Client: I have a nanobody designed against a bacterial CopZ zinc binding domain-containing protein, and the target sequence may be just one domain of it.

Target: MAENCECPPEGGTTTREPATAGSSLACPACAQSGKTIDTLTLKAMLVHSLTELREVDYRFCRTSECSVVYYSADGEQQFLERDLRETVHNKHPDDDGVFVCYCFRHTPQSIKRELAETGLSTVVASITAGIQAGQCACDIRNPQGDCCLGNVHAVVERAVVVDSASLRSTAS

Starting nanobody: QVQLVESGGGLVQAEGSLRLSCLVSGDTIEYYGMGWYRQAPGKQREFVARIYKDDRTEYADSVRGRFTISKDNSKKTLYLQMGSLQPEDTAVYYCRLVSVRTYWGQGTQVTVSS

Predicted starting complex, target first:
Amino acid sequence: MAENCECPPEGGTTTREPATAGSSLACPACAQSGKTIDTLTLKAMLVHSLTELREVDYRFCRTSECSVVYYSADGEQQFLERDLRETVHNKHPDDDGVFVCYCFRHTPQSIKRELAETGLSTVVASITAGIQAGQCACDIRNPQGDCCLGNVHAVVERAVVVDSASLRSTAS
Amino acid sequence: QVQLVESGGGLVQAEGSLRLSCLVSGDTIEYYGMGWYRQAPGKQREFVARIYKDDRTEYADSVRGRFTISKDNSKKTLYLQMGSLQPEDTAVYYCRLVSVRTYWGQGTQVTVSS
């Protein structure tokens, strides 16, 4: 990935702006504050003609239970998951078959399989190496438009905790 | 092709009731927020009521307690039950659906006589 890939290692996109900073731009379906998203990401994700896009800011709806993925700041457009080329990890946190890393095509299932088969998870190191080699394109491959490492870390941490709990339970 | 067709408007006496319908064709309505707007002669179009995908509702202050918005996903129809109608409610009423673009119906005239 070029040095423009914003994939911070500190647990993904930590927002410095609380929900109140964008409250006037709340998701029209769930009323929660969404995250600003680059129009380039929408251009990469939408299955519709790009002539449908407006000259306004867009936001990503972060609410897992909400059907809306993207919405326009002017209230004139909403896009659902069916309007995208990808299934959105954020909308399916318990579906191990949905990509958690789109650039390098990792799923929770593949992460859990490696851990079960080898006792180790190499996915964070592998993604980091790909980023350092300039191979990442999160802005056009991830529906969230940002680095996948935060979501990947969360998946690995849950899988390691579950695996450790299973070993202790079996031993007793 | 998404189309919205309003019906149920007409002439009604003050304190009367009307029910507006908005039939949507070309898509489902269960995933989208929808709303009613109105425009009186010589005035700007104004918000009346909105219903979200999860059935939460919002109303303009001028109609709260008198109007009820609802929908029937299987019939692809949005409703506006209007009660305690006043001459100030006289307007063309429009249905709105927001999806990949905003869709409006043709409007239905409501006239409230005193």

How does it sit?

Consultant: The structures and binding outcomes here are all computed, with no measured affinities behind them. Numbering is sequential along each chain, not an antibody scheme.

The binder's CDR3 runs along the target's Gln77 to Leu80 strand, making backbone hydrogen bonds, while its Arg96 and Arg101 pair with target Glu76 and Glu52. CDR1 lays Tyr31 and Tyr32 against target Leu80 and pairs Asp27 with target Arg82. CDR2 rests on the target's loops at Pro28 to Cys30 and Ser67.

Client: Consider binder Arg101 to Asp, in CDR3. Does it raise, lower or preserve binding?

Consultant: It lowers predicted binding sharply. Arg101 forms a salt bridge with target Glu52, and with Asp no reliable complex emerges. Replacing attraction with repulsion is the likely cause.

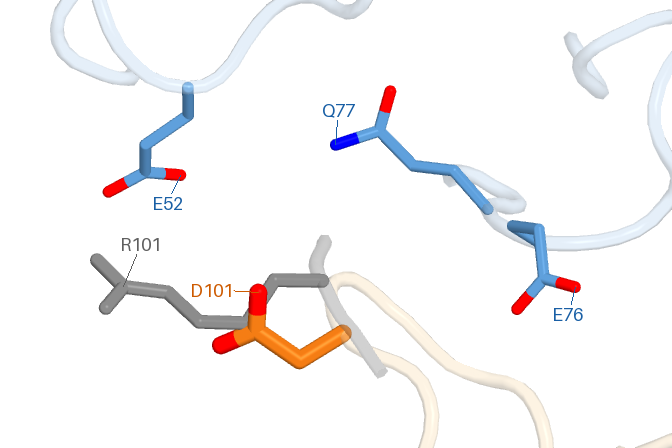
Arg101 to Asp near target Glu52, with the old side chain gray, the new one orange and target residues blue. These views use one predicted model apiece and draw its polar contacts as dashes; the text follows the consensus of the predictions, so the two can differ.

Client: Would Ser99 to Arg, also in CDR3, disrupt binding?

Consultant: No, predicted binding looks undisturbed. Arg keeps the backbone hydrogen bond to target Gln78 and adds a salt bridge to Asp83, but sits near the target's positive Arg82. Those effects may cancel. Binder Arg56 also leaves target Cys30. The starting design remains the current lead.

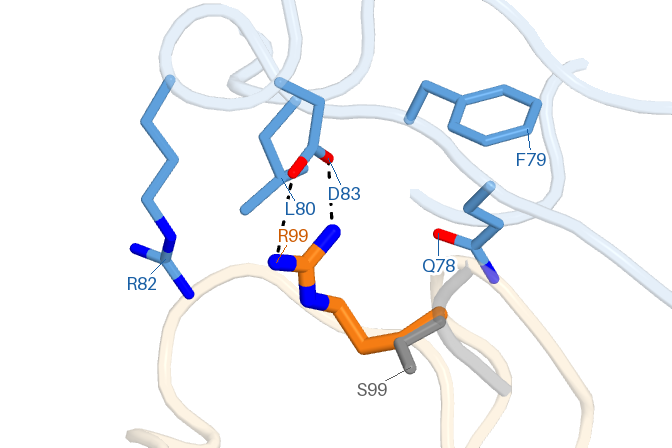
Ser99 to Arg, with target Gln78, Arg82 and Asp83.

Client: If Ser99 to Tyr were the only difference from the current lead, would binding remain the same?

Consultant: No, it is predicted to increase greatly. Tyr keeps the backbone bond, lies against target Leu80 and Asp83, and hydrogen-bonds to Arg82 and Asp83. Its neutral hydroxyl can both donate and accept, which probably suits that pair of opposite charges. In CDR2, Tyr52 replaces Arg56 against target Cys30, and Lys53 gains hydrogen bonds to the backbone of target Ala29 and Glu65. This candidate becomes the current lead.

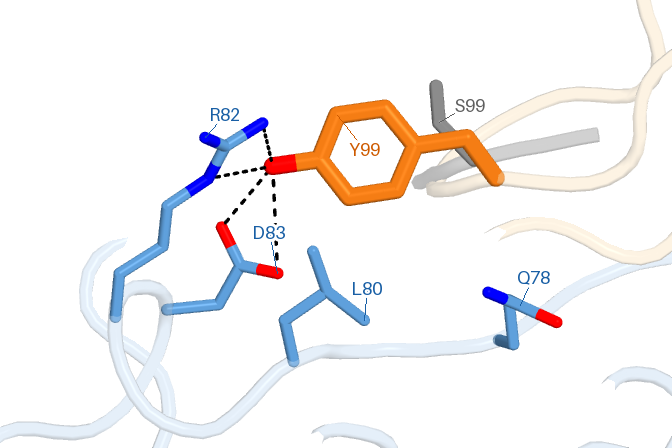
Ser99 to Tyr, with target Leu80, Arg82 and Asp83.

Client: Will Tyr99 to Pro let the binder engage the target more strongly?

Consultant: No, far less strongly, by prediction, and the binder cannot be placed with confidence. Proline gives up the ring and hydroxyl, and its rigid backbone, lacking an amide hydrogen, probably pairs poorly with target Gln78.

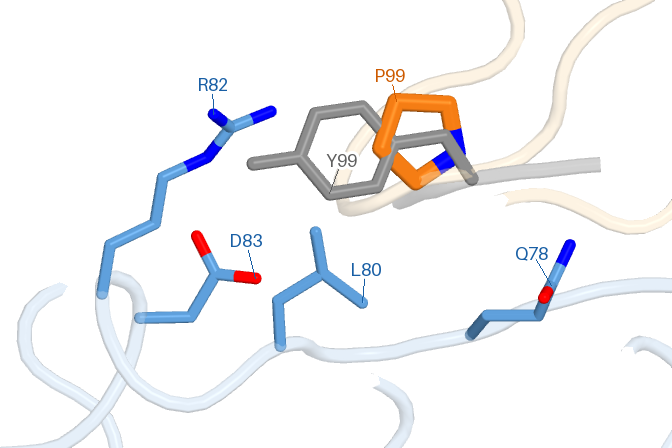
Tyr99 to Pro, with target Gln78, Leu80, Arg82 and Asp83.

Client: Could you check whether Gly33 to Pro, in CDR1, gives the target a stronger partner?

Consultant: No, a much weaker one is predicted. Gly33 only grazes target Pro28, Ala29 and Gln78, and with Pro there is no dependable binding mode. Proline may crowd this spot or distort the binder's backbone.

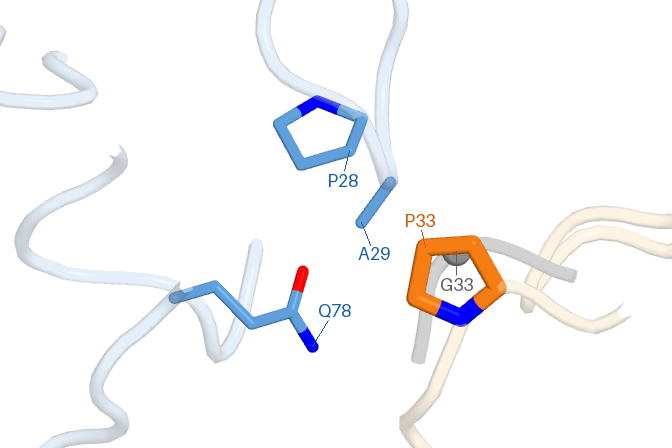
Gly33 to Pro, with target Pro28, Ala29 and Gln78.

Client: Consider Tyr99 to Gln. Does binding rise, fall or hold?

Consultant: It falls steeply in the prediction, with no convincing complex to inspect. Gln can form hydrogen bonds but lacks the ring that lies on target Leu80, so polarity alone seems unable to replace Tyr.

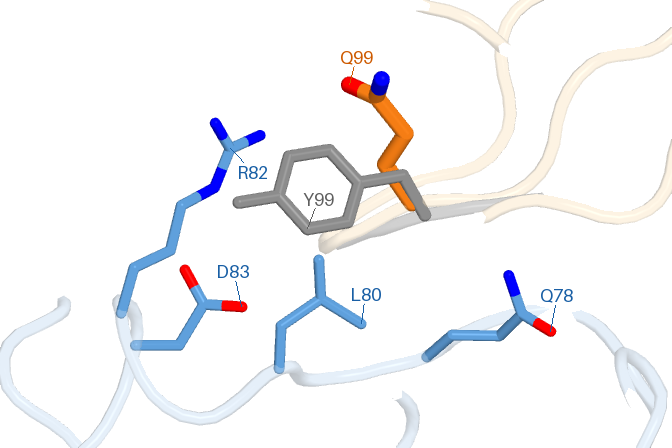
Tyr99 to Gln, with target Leu80, Arg82 and Asp83.

Client: Would Gly33 to His disrupt binding?

Consultant: Yes, predicted binding is badly disrupted. His touches the target more than Gly does, pressing on Pro28 and Gln78 and hydrogen-bonding to Gln78. However, binder Tyr52 and Arg56 lose target Cys30, and Lys53 loses Cys66. The added bulk seems to push CDR2 away.

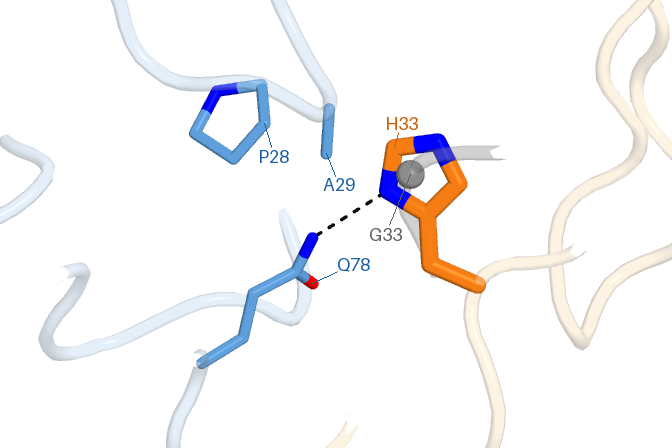
Gly33 to His, with target Pro28, Ala29 and Gln78.

Client: If Val100 to Ile, in CDR3, were the only change, would binding stay the same?

Consultant: No, it is expected to increase. Both residues nestle against target His48, Glu52 and Phe79 and make backbone hydrogen bonds with Gln77 and Gln78. Binder Lys53 gains contact with target Cys30. The contacts at position 100 don't explain the improvement, though the extra carbon may fill the site better. The current lead now carries Tyr99 and Ile100.

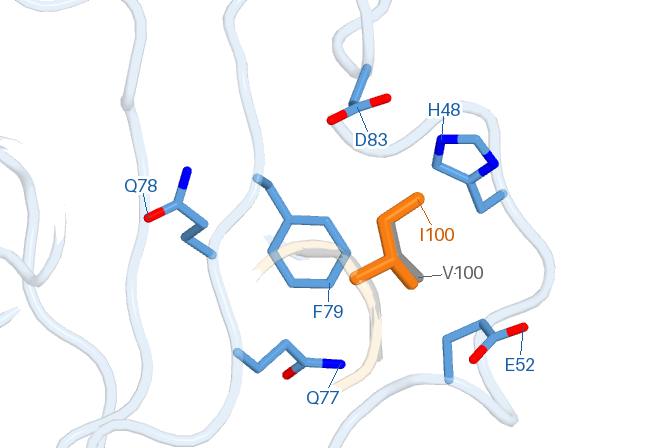
Val100 to Ile, with target His48, Glu52 and Phe79.

Client: Will Tyr52 to Met, in CDR2, make the binder engage more strongly?

Consultant: No, the modelled binding is far weaker. Tyr52 covers the target's loop from Pro28 to Ala31, whereas Met merely brushes it, and binder Lys53 loses target Cys30 and Cys66. A broad, flat ring probably fits this loop better than a thin, flexible chain.

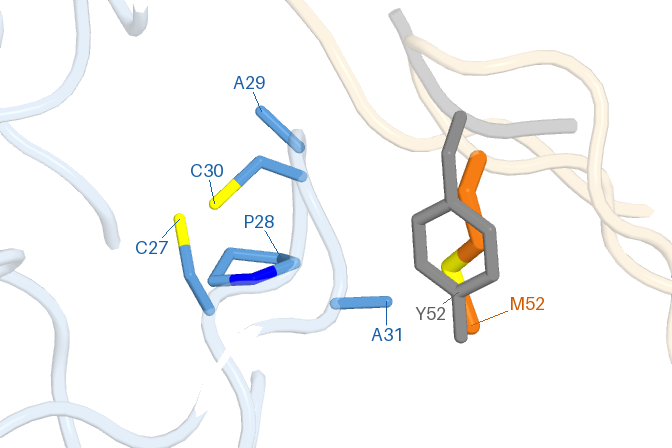
Tyr52 to Met, with target Pro28, Ala29, Cys30 and Ala31.

Client: Could you check whether Asp27 to Leu, in CDR1, makes a stronger partner?

Consultant: No, a far weaker one, as computed. Asp27 forms a salt bridge with target Arg82. Leu hardly reaches that residue and has no charge to offer it.

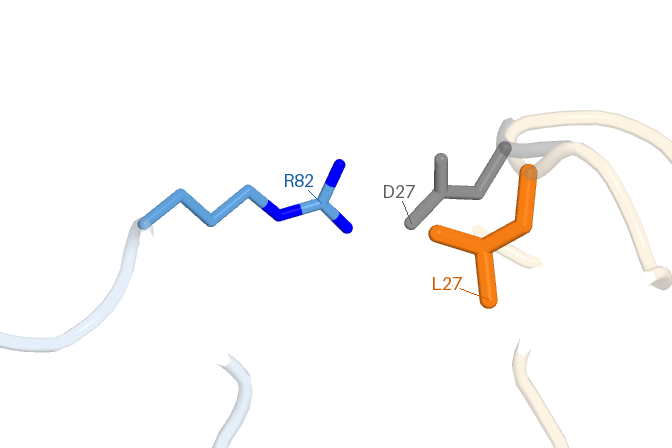
Asp27 to Leu, with target Arg82.

Client: Consider Tyr99 to Leu. Does it raise, lower or preserve binding?

Consultant: It lowers predicted binding greatly. Only the backbone bond to target Gln78 survives at this position. Binder Tyr31 also loses target Gln78 and Leu80, and Lys53 loses Cys30. Hydrophobic bulk alone appears no better a stand-in for Tyr than polarity alone.

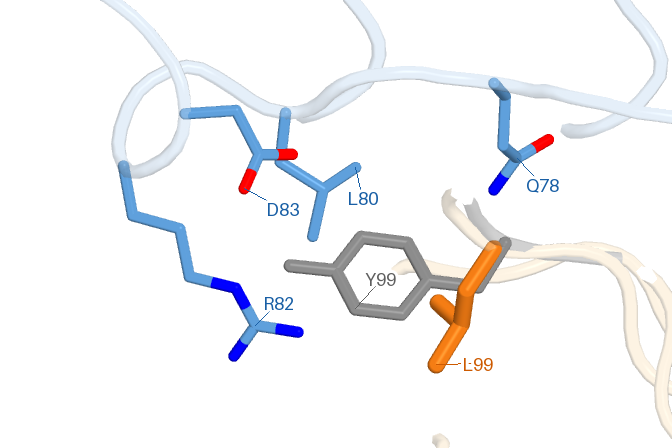
Tyr99 to Leu, with target Gln78, Leu80, Arg82 and Asp83.

Client: Would Asp27 to Gly disrupt binding?

Consultant: Yes, severely, according to the prediction. Gly makes no lasting target contact, and binder Lys53 stops resting on target Ala29 and Cys30, although Thr102 gains a backbone bond to target Glu76. Since Leu and Gly both fare poorly, the missing charge opposite Arg82 is the likely common cause.

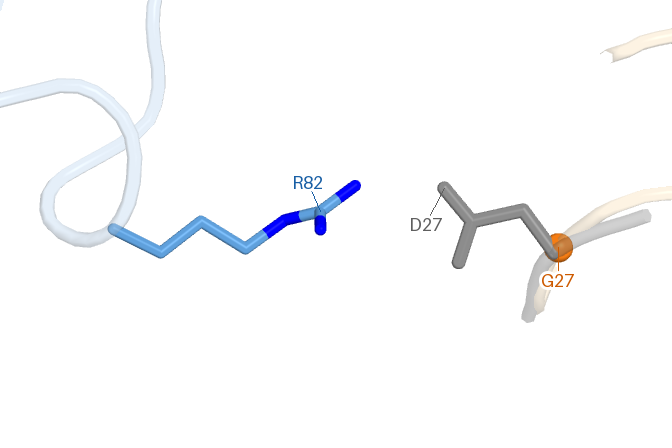
Asp27 to Gly, with target Arg82.

Client: If Gly33 to Asp were the only difference, would binding remain the same?

Consultant: No, a large decrease is predicted. Asp leans on target Pro28 with no partner for its charge. Binder Tyr31 loses its bond to target Gln78, Tyr52 loses Ala31, and Lys53 loses Cys30. Taken with Pro and His, this suggests there is little room for a side chain here.

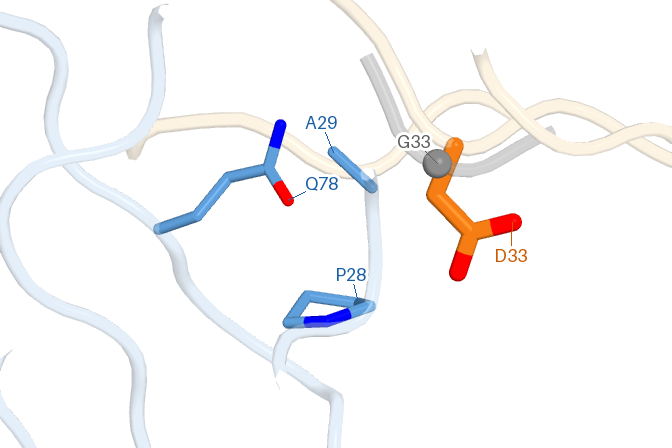
Gly33 to Asp, with target Pro28, Ala29 and Gln78.

Client: Will Val98 to Gln, in CDR3, let the binder engage more strongly?

Consultant: No, much weaker engagement is expected. Val98 sits against target Glu76 and Gln77, and Gln yields no trustworthy placement, so the cause is uncertain. A compact, branched residue may better support the extended backbone beside the target's strand.

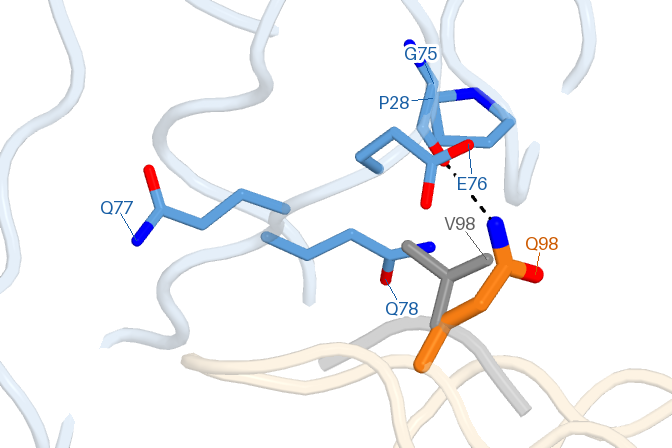
Val98 to Gln, with target Glu76, Gln77 and Gln78.

Client: Could you check whether Tyr32 to Phe, in CDR1, gives a stronger partner?

Consultant: No, a weaker one is predicted. The ring stays on target Leu80, but the hydrogen bond to Arg82 goes with the hydroxyl, which probably accounts for the drop. Elsewhere, binder Val98 gains target Gln78, while Tyr31 loses its bond there and Lys53 loses Cys30 and Cys66.

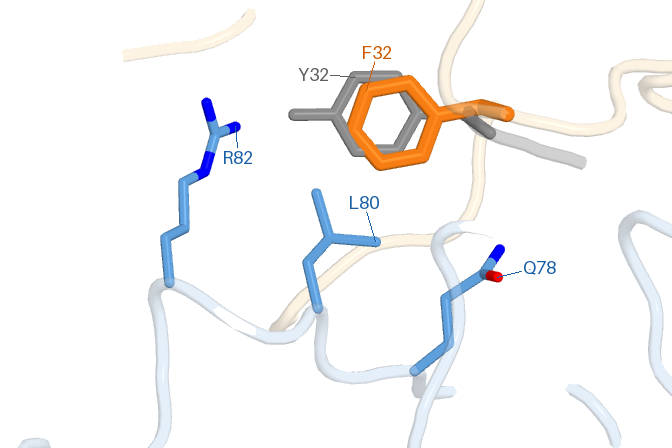
Tyr32 to Phe, with target Leu80 and Arg82.

Client: Consider Ile100 to Thr. Does binding go up, go down or stay level?

Consultant: Predicted binding goes far down. Thr keeps the backbone bonds and touches target Phe79, but loses His48 and Glu52, and neighbouring binder Arg101 loses its salt bridge. Small gains at binder Val98 and Thr102 come with losses at Lys53. Thr is shaped like Val, yet is probably too polar to fill this site well.

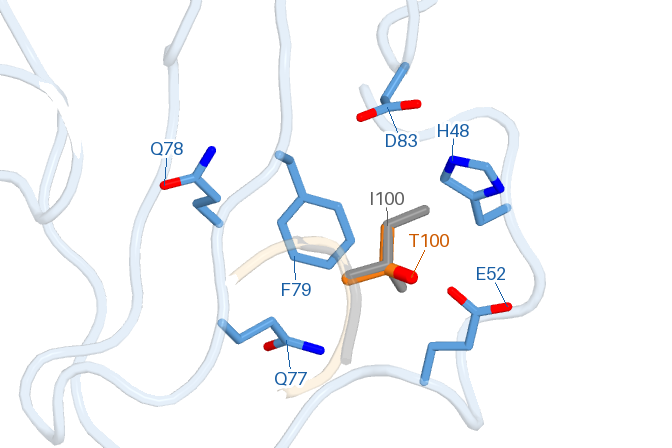
Ile100 to Thr, with target His48, Glu52 and Phe79.

Client: Would Lys53 to Phe, in CDR2, disrupt binding?

Consultant: No, it enhances predicted binding. Phe keeps the backbone bond to target Ala29 and stays on Cys30 and Cys66. It gives up side-chain contact with Ala29 and lies against Glu65 instead of hydrogen-bonding to its backbone. A rigid ring may cover these cysteines better than flexible Lys. Binder Val98 gains target Gln78 and Thr102 gains a backbone bond to Glu76, while Tyr31 loses its bond to Gln78. Phe53 joins the current lead.

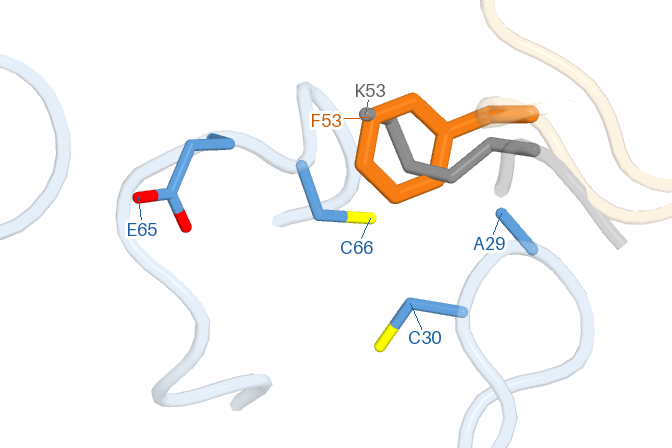
Lys53 to Phe, with target Ala29, Cys30, Glu65 and Cys66.

Client: If Phe53 to Tyr were the only difference, would binding remain the same?

Consultant: Yes, about the same is predicted. The contacts are unchanged and the hydroxyl finds no target partner, so the ring seems to be what matters. The current lead keeps Phe.

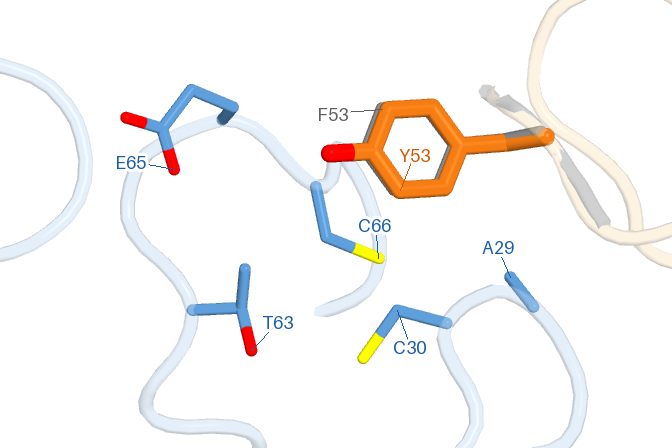
Phe53 to Tyr, with target Cys30, Glu65 and Cys66.

Client: Which candidate is best overall?

Consultant: The one carrying the substitutions Ser99 to Tyr, Val100 to Ile and Lys53 to Phe. It is predicted to bind far better than the start, with a confidently modelled interface.

Its sequence is: QVQLVESGGGLVQAEGSLRLSCLVSGDTIEYYGMGWYRQAPGKQREFVARIYFDDRTEYADSVRGRFTISKDNSKKTLYLQMGSLQPEDTAVYYCRLVYIRTYWGQGTQVTVSS

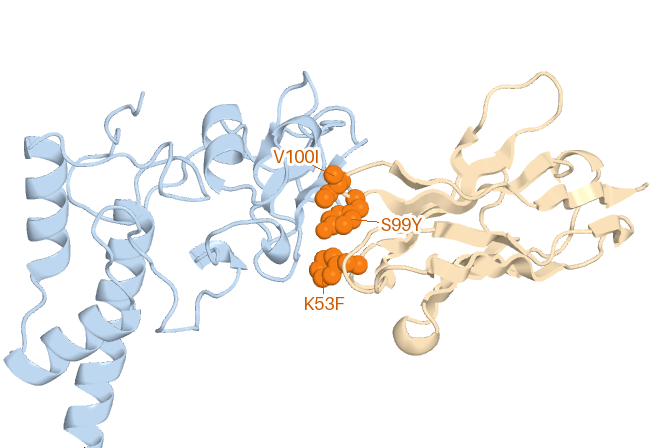
The final complex, with the target pale blue, the binder pale orange and the side chains that differ from the start as orange spheres.

Client: So what does this target want from a binder?

Consultant: The predictions favor a CDR3 paired with the target's strand around Gln78. It works best with compact Val at binder position 98, Tyr at 99 to reach target Leu80, Arg82 and Asp83, and hydrophobic Ile at 100 against target His48 and Phe79.

They also favor complementary charges, with binder Arg101 facing target Glu52 and binder Asp27 facing target Arg82, which the hydroxyl of binder Tyr32 also engages. On the target's cysteine-bearing loops they prefer aromatic rings, namely binder Tyr52 and either Phe or Tyr at 53.

What they disfavor is reversing or removing those charges, putting polar residues at 98 or 100, giving up the tyrosines at 32, 52 or 99, and adding a side chain at Gly33, where extra local contact can cost the binder its fit elsewhere.